# Fitting a minibinder to a Pseudoalteromonas orphan protein

Let's begin with a phenylalanine. It sits on a helix of our target, an orphan protein from Pseudoalteromonas, with one glycine beside it and another a turn away. Glycine has no side chain, so this large ring stands next to unusually low ground.

Here is the target: MKKFLPLLFLFSVPVYAEDVFFTSDKASSQFEFNTRCWAYAQIAEEPESVVDYYKNKARKEKFTEFQEGLNVGYASGFIKSGSMLLEISKTEAAQLVFNSTCKK

And here is our starting minibinder, 71 residues long: EEFSLFFFENGGSRKDVEDFIVFVVQVALKLGKKPEEIRKKLEKVVEAYKKEGYDSSFAEKLVEKYLKLIQ

Here is the predicted structure of the unmutated complex.
């Protein structure tokens, strides 16, 4: 109804964006890595200790639930697209991605 | 058939596209697929770009790059 919605969003975005985009090039890469590996490990059905390792590392990075969701969504989508294209299960695709990307 | 690329809705960089293509090629090779079969799979990535209305030239270059490496 009103044009004020974009203005309210803009006020939130600058504060959010400044914390994320300016402080976090290196830390964003670490957060991105740990969050995606957390998702890959979960989809791959890795042992709980492995899943928790990446979860705890990601949660220490002090990023928002929104940023967490973006990276979980990326990982889930990567696996879905890979599974469909390669004609293998999501579990198997995630195991392969996890082993090639997240392990050592 | 109903293939779609995840990163049109979740964001995606040139690096993301390359990482996906590399993953597909590496796994397809491990599954014993021949280069022509791998080409058909990778062409679906290019088709997804075109279907969404994006410039596909970047993806086309990546596909040819990696197909050359395995032939």
């Amino acid at each position: 109804m009103k044009k004020f919605l974009p203005l309210l969003f803009l006020f939130s975005v600058p504060v959010y964006a400044e914390d994320v985009f300016f402080t976090s090039d290196k830390a964003s890469s670490q957060f991105e890595f740990n969050t995606r590996c957390w998702a890959y490990a979960q989809i791959a059905e890795e042992p709980e200790s492995v899943v928790d390792y990446y979860k705890n590392k990601a949660r220490k990075e002090k990023f928002t639930e929104f940023q967490e969701g973006l990276n979980v969504g990326y990982a889930s989508g990567f696996i879905k697209s890979g599974s469909m294209l390669l004609e293998i299960s999501k579990t198997e695709a995630a195991q392969l991605v996890f082993n090639s990307t997240c392990k050592k | 058939e109903e293939f779609s690329l995840f990163f049109f809705e979740n964001g995606g960089s040139r690096k993301d596209v390359e990482d996906f293509i590399v993953f597909v090629v590496q796994v397809a090779l491990k599954l014993g697929k021949k280069p022509e079969e791998i080409r058909k799979k990778l062409e679906k990535v290019v088709e997804a770009y075109k279907k969404e209305g994006y410039d596909s030239s970047f993806a086309e270059k990546l596909v040819e790059k990696y197909l050359k490496l395995i032939q």

The structures are computed, and every verdict on binding is a prediction from a modelled interface, with nothing measured.

At the start, the binder's opening loop and first helix lie near target G77, S81 and L85. Its second helix sets F20 and F23 against that central phenylalanine, target F78, and its third helix touches target L85. Each mutant is made from the running best and compared with it. Substitutions come three at a time, so we cannot assign an outcome to any single one.

## Around target F78 and S81

We start with E2L+F20W+V27M, which ranks far worse than the starting design. Binder W20 keeps the phenylalanine's partners and adds a hydrogen bond to target S81, L2 settles against target M84, and M27 loses target L86. The binder shifts, and the backbone hydrogen bonds from its S4 and F6 to target S81 disappear. The larger ring may be too bulky for the original fit.

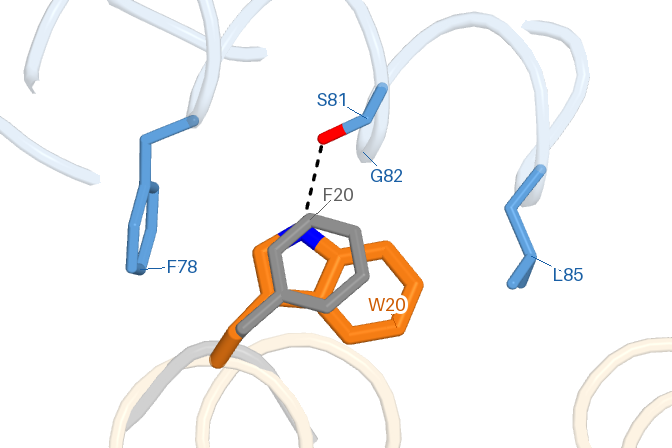
F20W beside target F78, S81, G82 and L85, with the old binder laid onto the new pose, the old side chain gray, the new one orange and target residues blue. The close-ups each come from a single predicted structure, whose polar contacts are dashed; some don't hold up in repeat predictions, and the text doesn't count them.

F6Y+Q26S+P35V is predicted to be beneficial. In the first helix, F6 touches target G77 and bonds to S81 through the backbone. Y6 keeps both interactions and, in a shifted pose, also lies against target K80, S81 and M84, while binder N10 gains target G73. Positions 26 and 35 make no lasting contact before or after, so the wider coverage is a plausible explanation. This mutant becomes the running best.

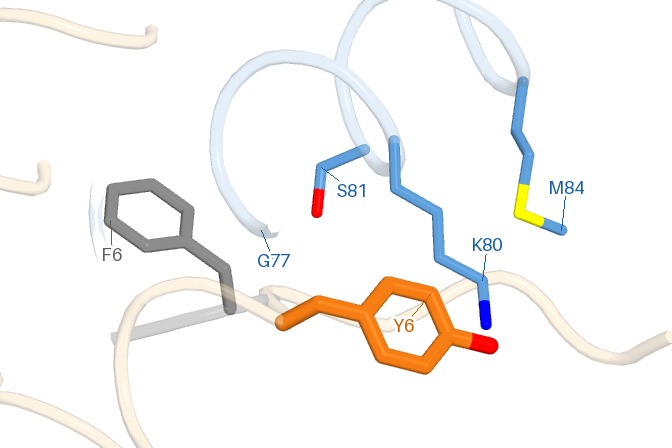
F6Y with target G77, K80, S81 and M84, the old binder overlaid on the new pose.

With E2P+F7P+E43D, predicted affinity decreases sharply. Binder F7 spans target Y74, G77 and F78; proline loses G77, and neighboring Y6 stops packing against target K80, S81 and M84. Proline both removes the aromatic ring and may distort the first helix. Position 2 still only grazes the target, and position 43 stays clear.

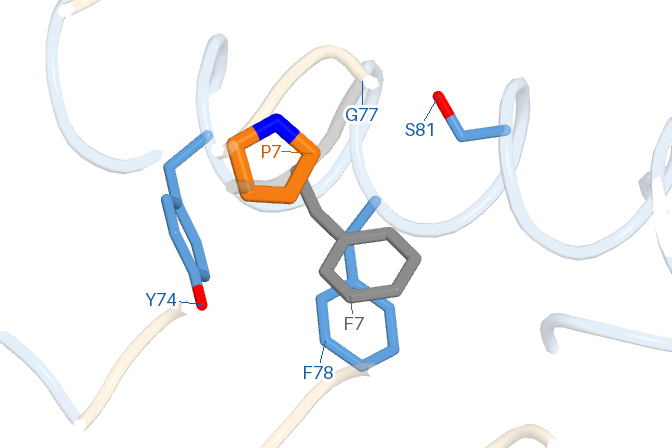
F7P with target Y74, G77, F78 and S81.

F7S+F23W+K65I is predicted to be strongly deleterious. Serine holds none of F7's contacts. In the second helix, W23 adds target A93 to the phenylalanine's partners, while position 65 remains outside the interface. The pose moves, giving binder D16 a salt bridge to target R36 but costing S4 its bond to target S81. The gains apparently cannot cover the losses.

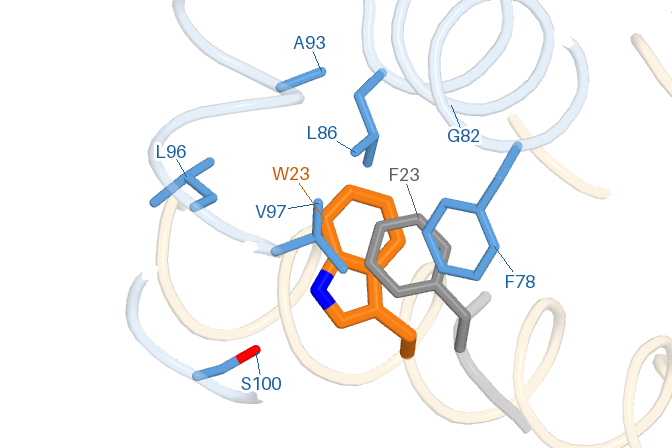
F23W among target F78, L86, A93, L96 and V97.

For F7Y+E18D+L31F, the predicted effect is negative. Y7 retains target Y74 and G77 but loses F78, perhaps because the added hydroxyl changes how the ring sits. Binder F31 merely brushes target I88, as leucine does, along with E92 and L96. Position 18 makes no stable contact in either form.

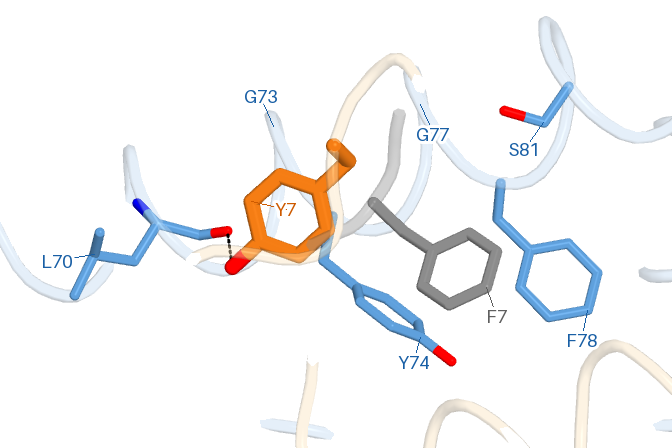
F7Y with target Y74, G77, F78 and their neighbors.

## The rim at target M84, L70 and E92

E1Q+E2L+Y66H ranks worse. Binder E1 forms a salt bridge with target K80 and rests on M84, whereas Q1 only skims M84, as does either residue at position 2. In the fourth helix, H66 finds a hydrogen bond to target Y16, outside the main site. The binder shifts, pulling Y6 off target G77 and K80 and breaking S4's bond to target S81, which may outweigh the new contacts.

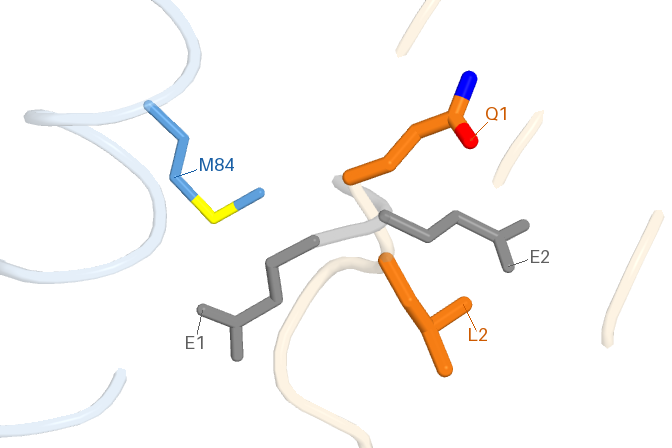
E1Q+E2L near target M84, the old binder overlaid on the new pose.

N10F+V17L+L31K is predicted to improve binding. F10 keeps asparagine's contacts with target G73 and Y74 and extends to L70, plausibly because a flat ring fits well over glycine. At the other end of the site, K31 turns a glancing contact with target I88 into packing and adds a salt bridge to E92. Lysine suits such an edge, having a nonpolar stem and a charged tip. Position 17 stays off the target. We carry all three substitutions forward in the running best.

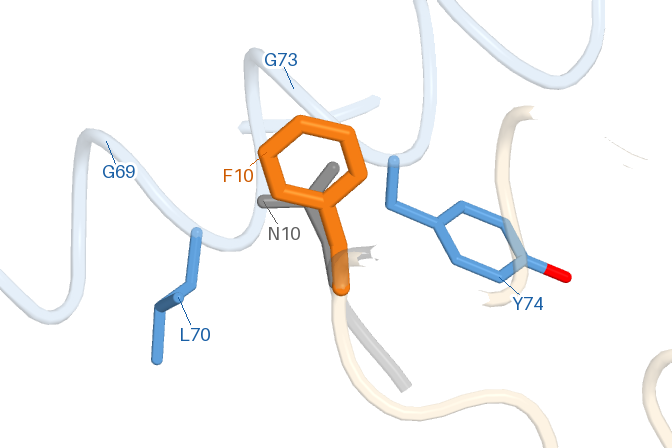
N10F with target G69, L70, G73 and Y74, the old binder overlaid on the new pose.

## The helix face from target Y74 to L85

With F7P+E9D+D16A, predicted affinity decreases. Binder F7 now covers target Y74, G77, F78 and S81, and proline retains only Y74. A16 still touches that tyrosine but cannot make aspartate's hydrogen bond to it. D9 gains a contact there as the pose shifts, though apparently too little to compensate.

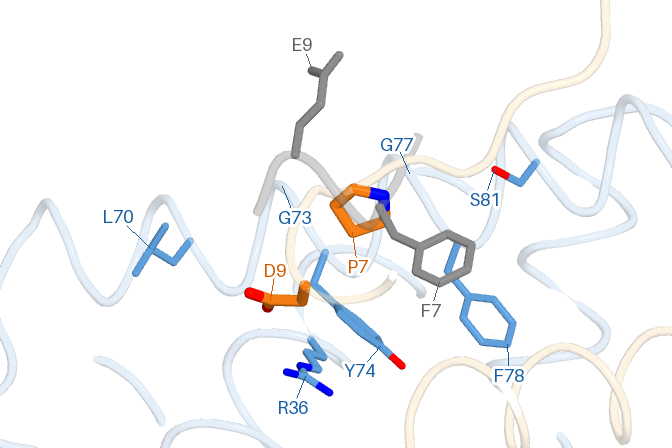
F7P+E9D with target residues including R36, Y74, G77 and F78.

E1M+F7Y+F20Y ranks far worse. M1 gives up the salt bridge to target K80, Y7 loses target S81, and binder F10 comes away from target L70. Y20 keeps its packing partners and even hydrogen-bonds to the target backbone at S81 and G82. Burying a hydroxyl means stripping away its water, however, and the new bonds may not repay that cost.

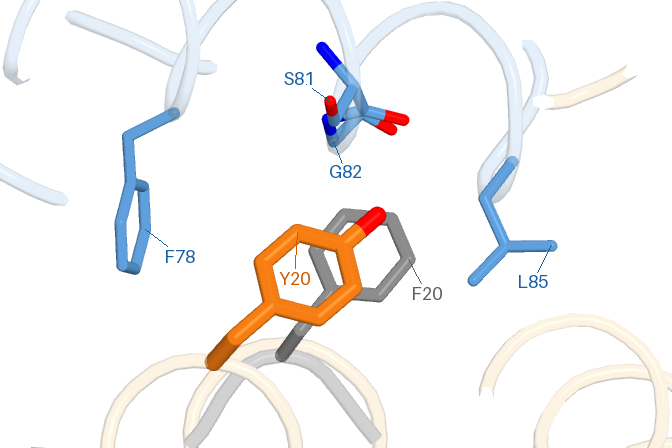
F20Y with target F78, S81, G82 and L85.

F3Y+Y6Q+K15S is predicted to impair binding. In the opening loop, Y3 gains a hydrogen bond to the backbone of target S81 but lets go of M84. Q6 keeps its backbone bond yet no longer packs against target S81 or M84, and binder E1 loses target K80 and M84. Position 15 has no steady partner either way. Uncovering this stretch of the target is a likely contributor.

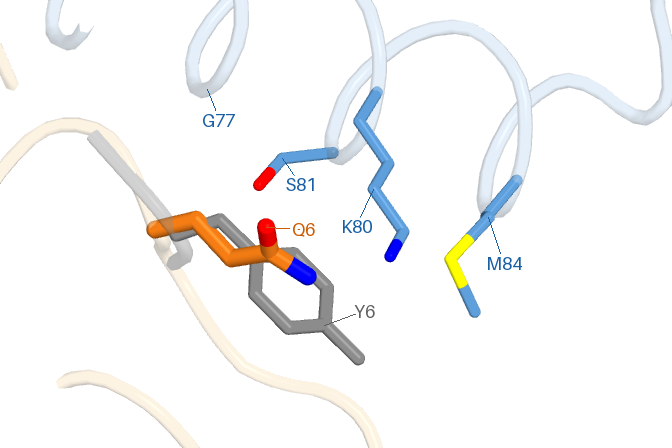
Y6Q with target G77, K80, S81 and M84.

## The binder's opening loop and first helix

The predicted effect of E1W+F10Q+V27I is strongly negative. W1 leaves target K80 and M84 for S81 and L85, and in the altered pose binder F3 loses target M84 and L85. Q10 only grazes target L70, giving up the ring's packing there and on G73 and Y74. I27 keeps valine's partners, so suspicion falls on the other two substitutions.

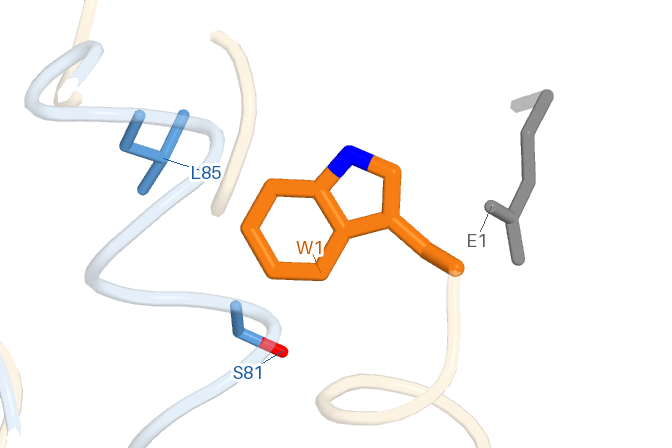
E1W with target S81 and L85, the old binder overlaid on the new pose.

E1S+F10Y+E47D is predicted to be neutral, and the running best stands. Y10 covers target L70, G73 and Y74 just as phenylalanine does, and position 47 stays off the interface. S1 loses the salt bridge to target K80, and both it and F3 loosen from target M84. That bridge therefore seems dispensable, at least in this combination.

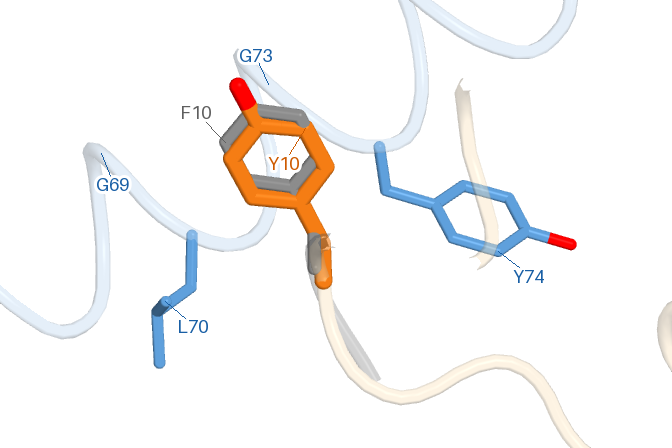
F10Y with target G69, L70, G73 and Y74.

For E1D+S26P+Q71K, predicted affinity decreases steeply. D1 loses glutamate's contacts, while positions 26 and 71 have none to lose. Yet the binder moves: S4 and Y6 lose their backbone bonds to target S81, and F7 leaves target Y74. A proline inside the second helix may disturb the scaffold without itself touching the target.

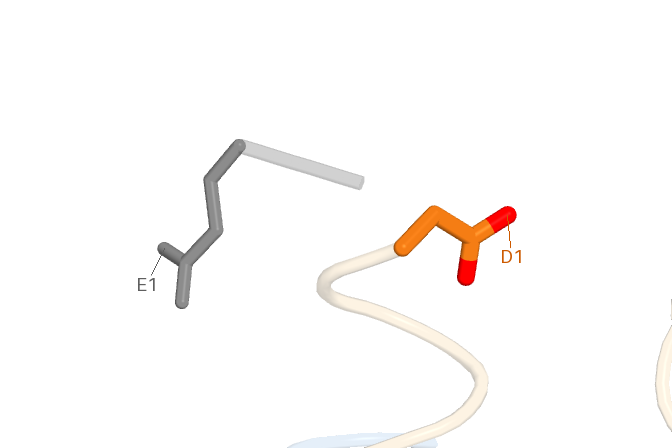
E1D, the old binder overlaid on the new pose, with no target residue near enough to draw.

S4H+Y6D+F10Y ranks about the same and is not carried forward. The hydrogen bonds from positions 4 and 6 to target S81 survive, as backbone bonds can when side chains change, and Y10 again matches F10's contacts. D6 gives up packing on target S81 and M84 but forms a salt bridge with K80. That trade, unavailable to the earlier glutamine, may balance out.

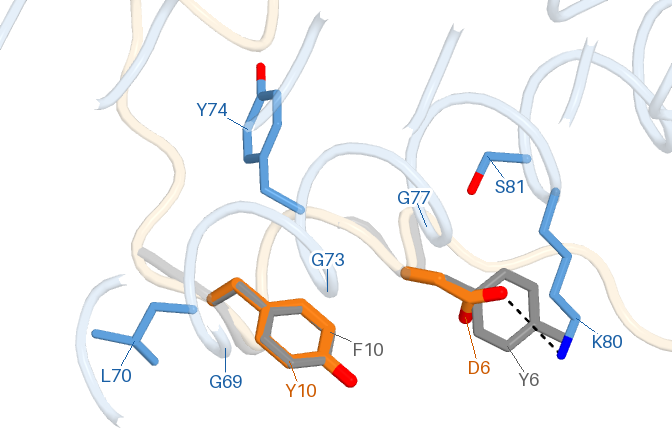
Y6D+F10Y with target L70, G73, Y74, G77, K80 and S81.

## The rings of target Y74 and F78

E1S+F7T+D16N is predicted to be deleterious. T7 only brushes target Y74, G77 and F78, where phenylalanine packs, and N16 touches Y74 without aspartate's hydrogen bond. S1 again loses the salt bridge. Since E1S also appears in a neutral mutant, positions 7 and 16 are the likelier causes.

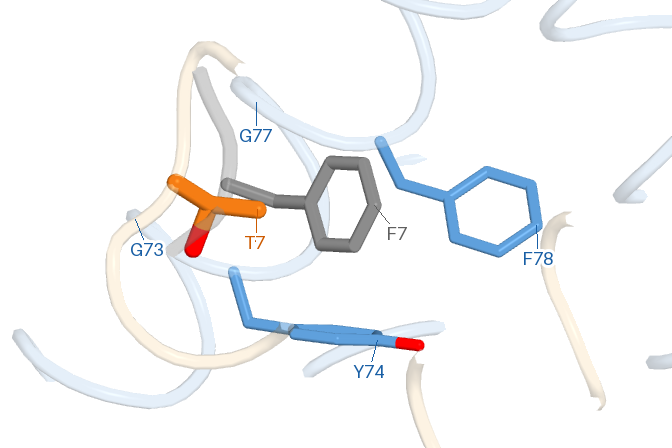
F7T with target G73, Y74, G77 and F78, the old binder overlaid on the new pose.

D16P+F20S+K31Q ranks far worse. This binder cannot be placed reliably, so we have no new contacts to read. On chemical grounds, it removes the hydrogen-bond partner of target Y74, the ring against F78 and G82, and the charge facing E92, while putting proline into a helix.

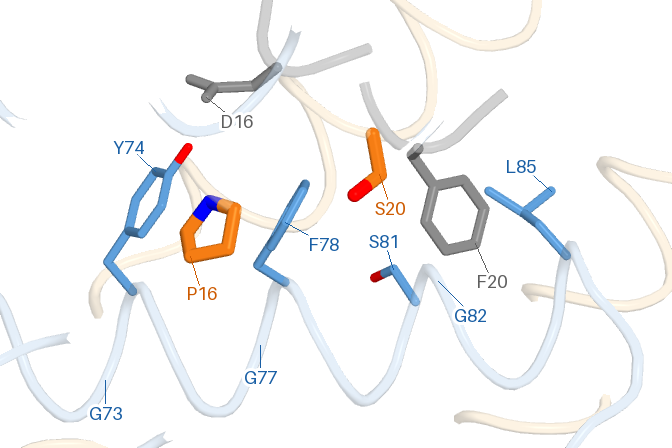
D16P+F20S with target residues including Y74, F78, G82 and L85.

E2D+K15Y+D19E is predicted to impair binding severely. Position 2 still skims target M84, position 15 remains unengaged, and the longer E19 packs against target F78, which aspartate scarcely reaches. The pose shifts, with binder F3 losing target M84 and F10 losing target L70. These modest changes do not explain so large a drop.

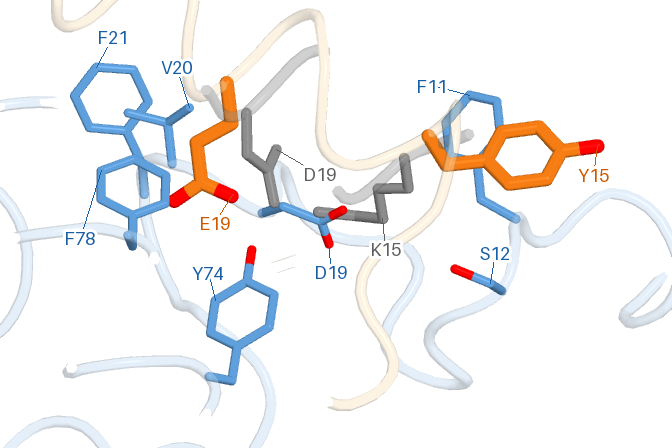
K15Y+D19E with target residues including V20, F21, Y74 and F78.

## The whole interface

The overall best combines F6Y+Q26S+P35V with N10F+V17L+L31K. It ranks far better than the start, and its interface is predicted with confidence.

Here is its sequence: EEFSLYFFEFGGSRKDLEDFIVFVVSVALKKGKKVEEIRKKLEKVVEAYKKEGYDSSFAEKLVEKYLKLIQ

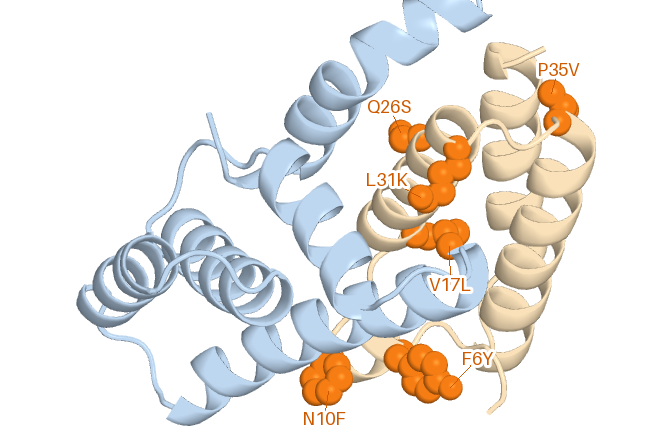
The final complex, with the target pale blue, the binder pale orange and side chains that differ from the start as orange spheres.

So what does this target want? The predictions favor aromatic rings laid along its glycine-rich helix. Binder F7, F20 and F23 surround target F78, and every mutant that replaces one ranks worse, although always with other substitutions present. Position 10 accepts phenylalanine or tyrosine over target L70, G73 and Y74. Tyrosine is favored at position 6, with aspartate facing target K80 as a possible alternative.

Around that core, the favored design keeps backbone hydrogen bonds from positions 4 and 6 to target S81, aspartate at 16 for target Y74, and lysine at 31 for target I88 and E92. Binder F3, V24, K41 and K44 gather around target L85, and V27 supplies a small nonpolar side chain for target L86 and L96.

The predictions argue against prolines in the first two helices, small side chains or added hydroxyls at 7 and 20, and tryptophan at 20 or 23. At the center of this site, they favor plain phenylalanine over extra bulk or an extra hydrogen bond.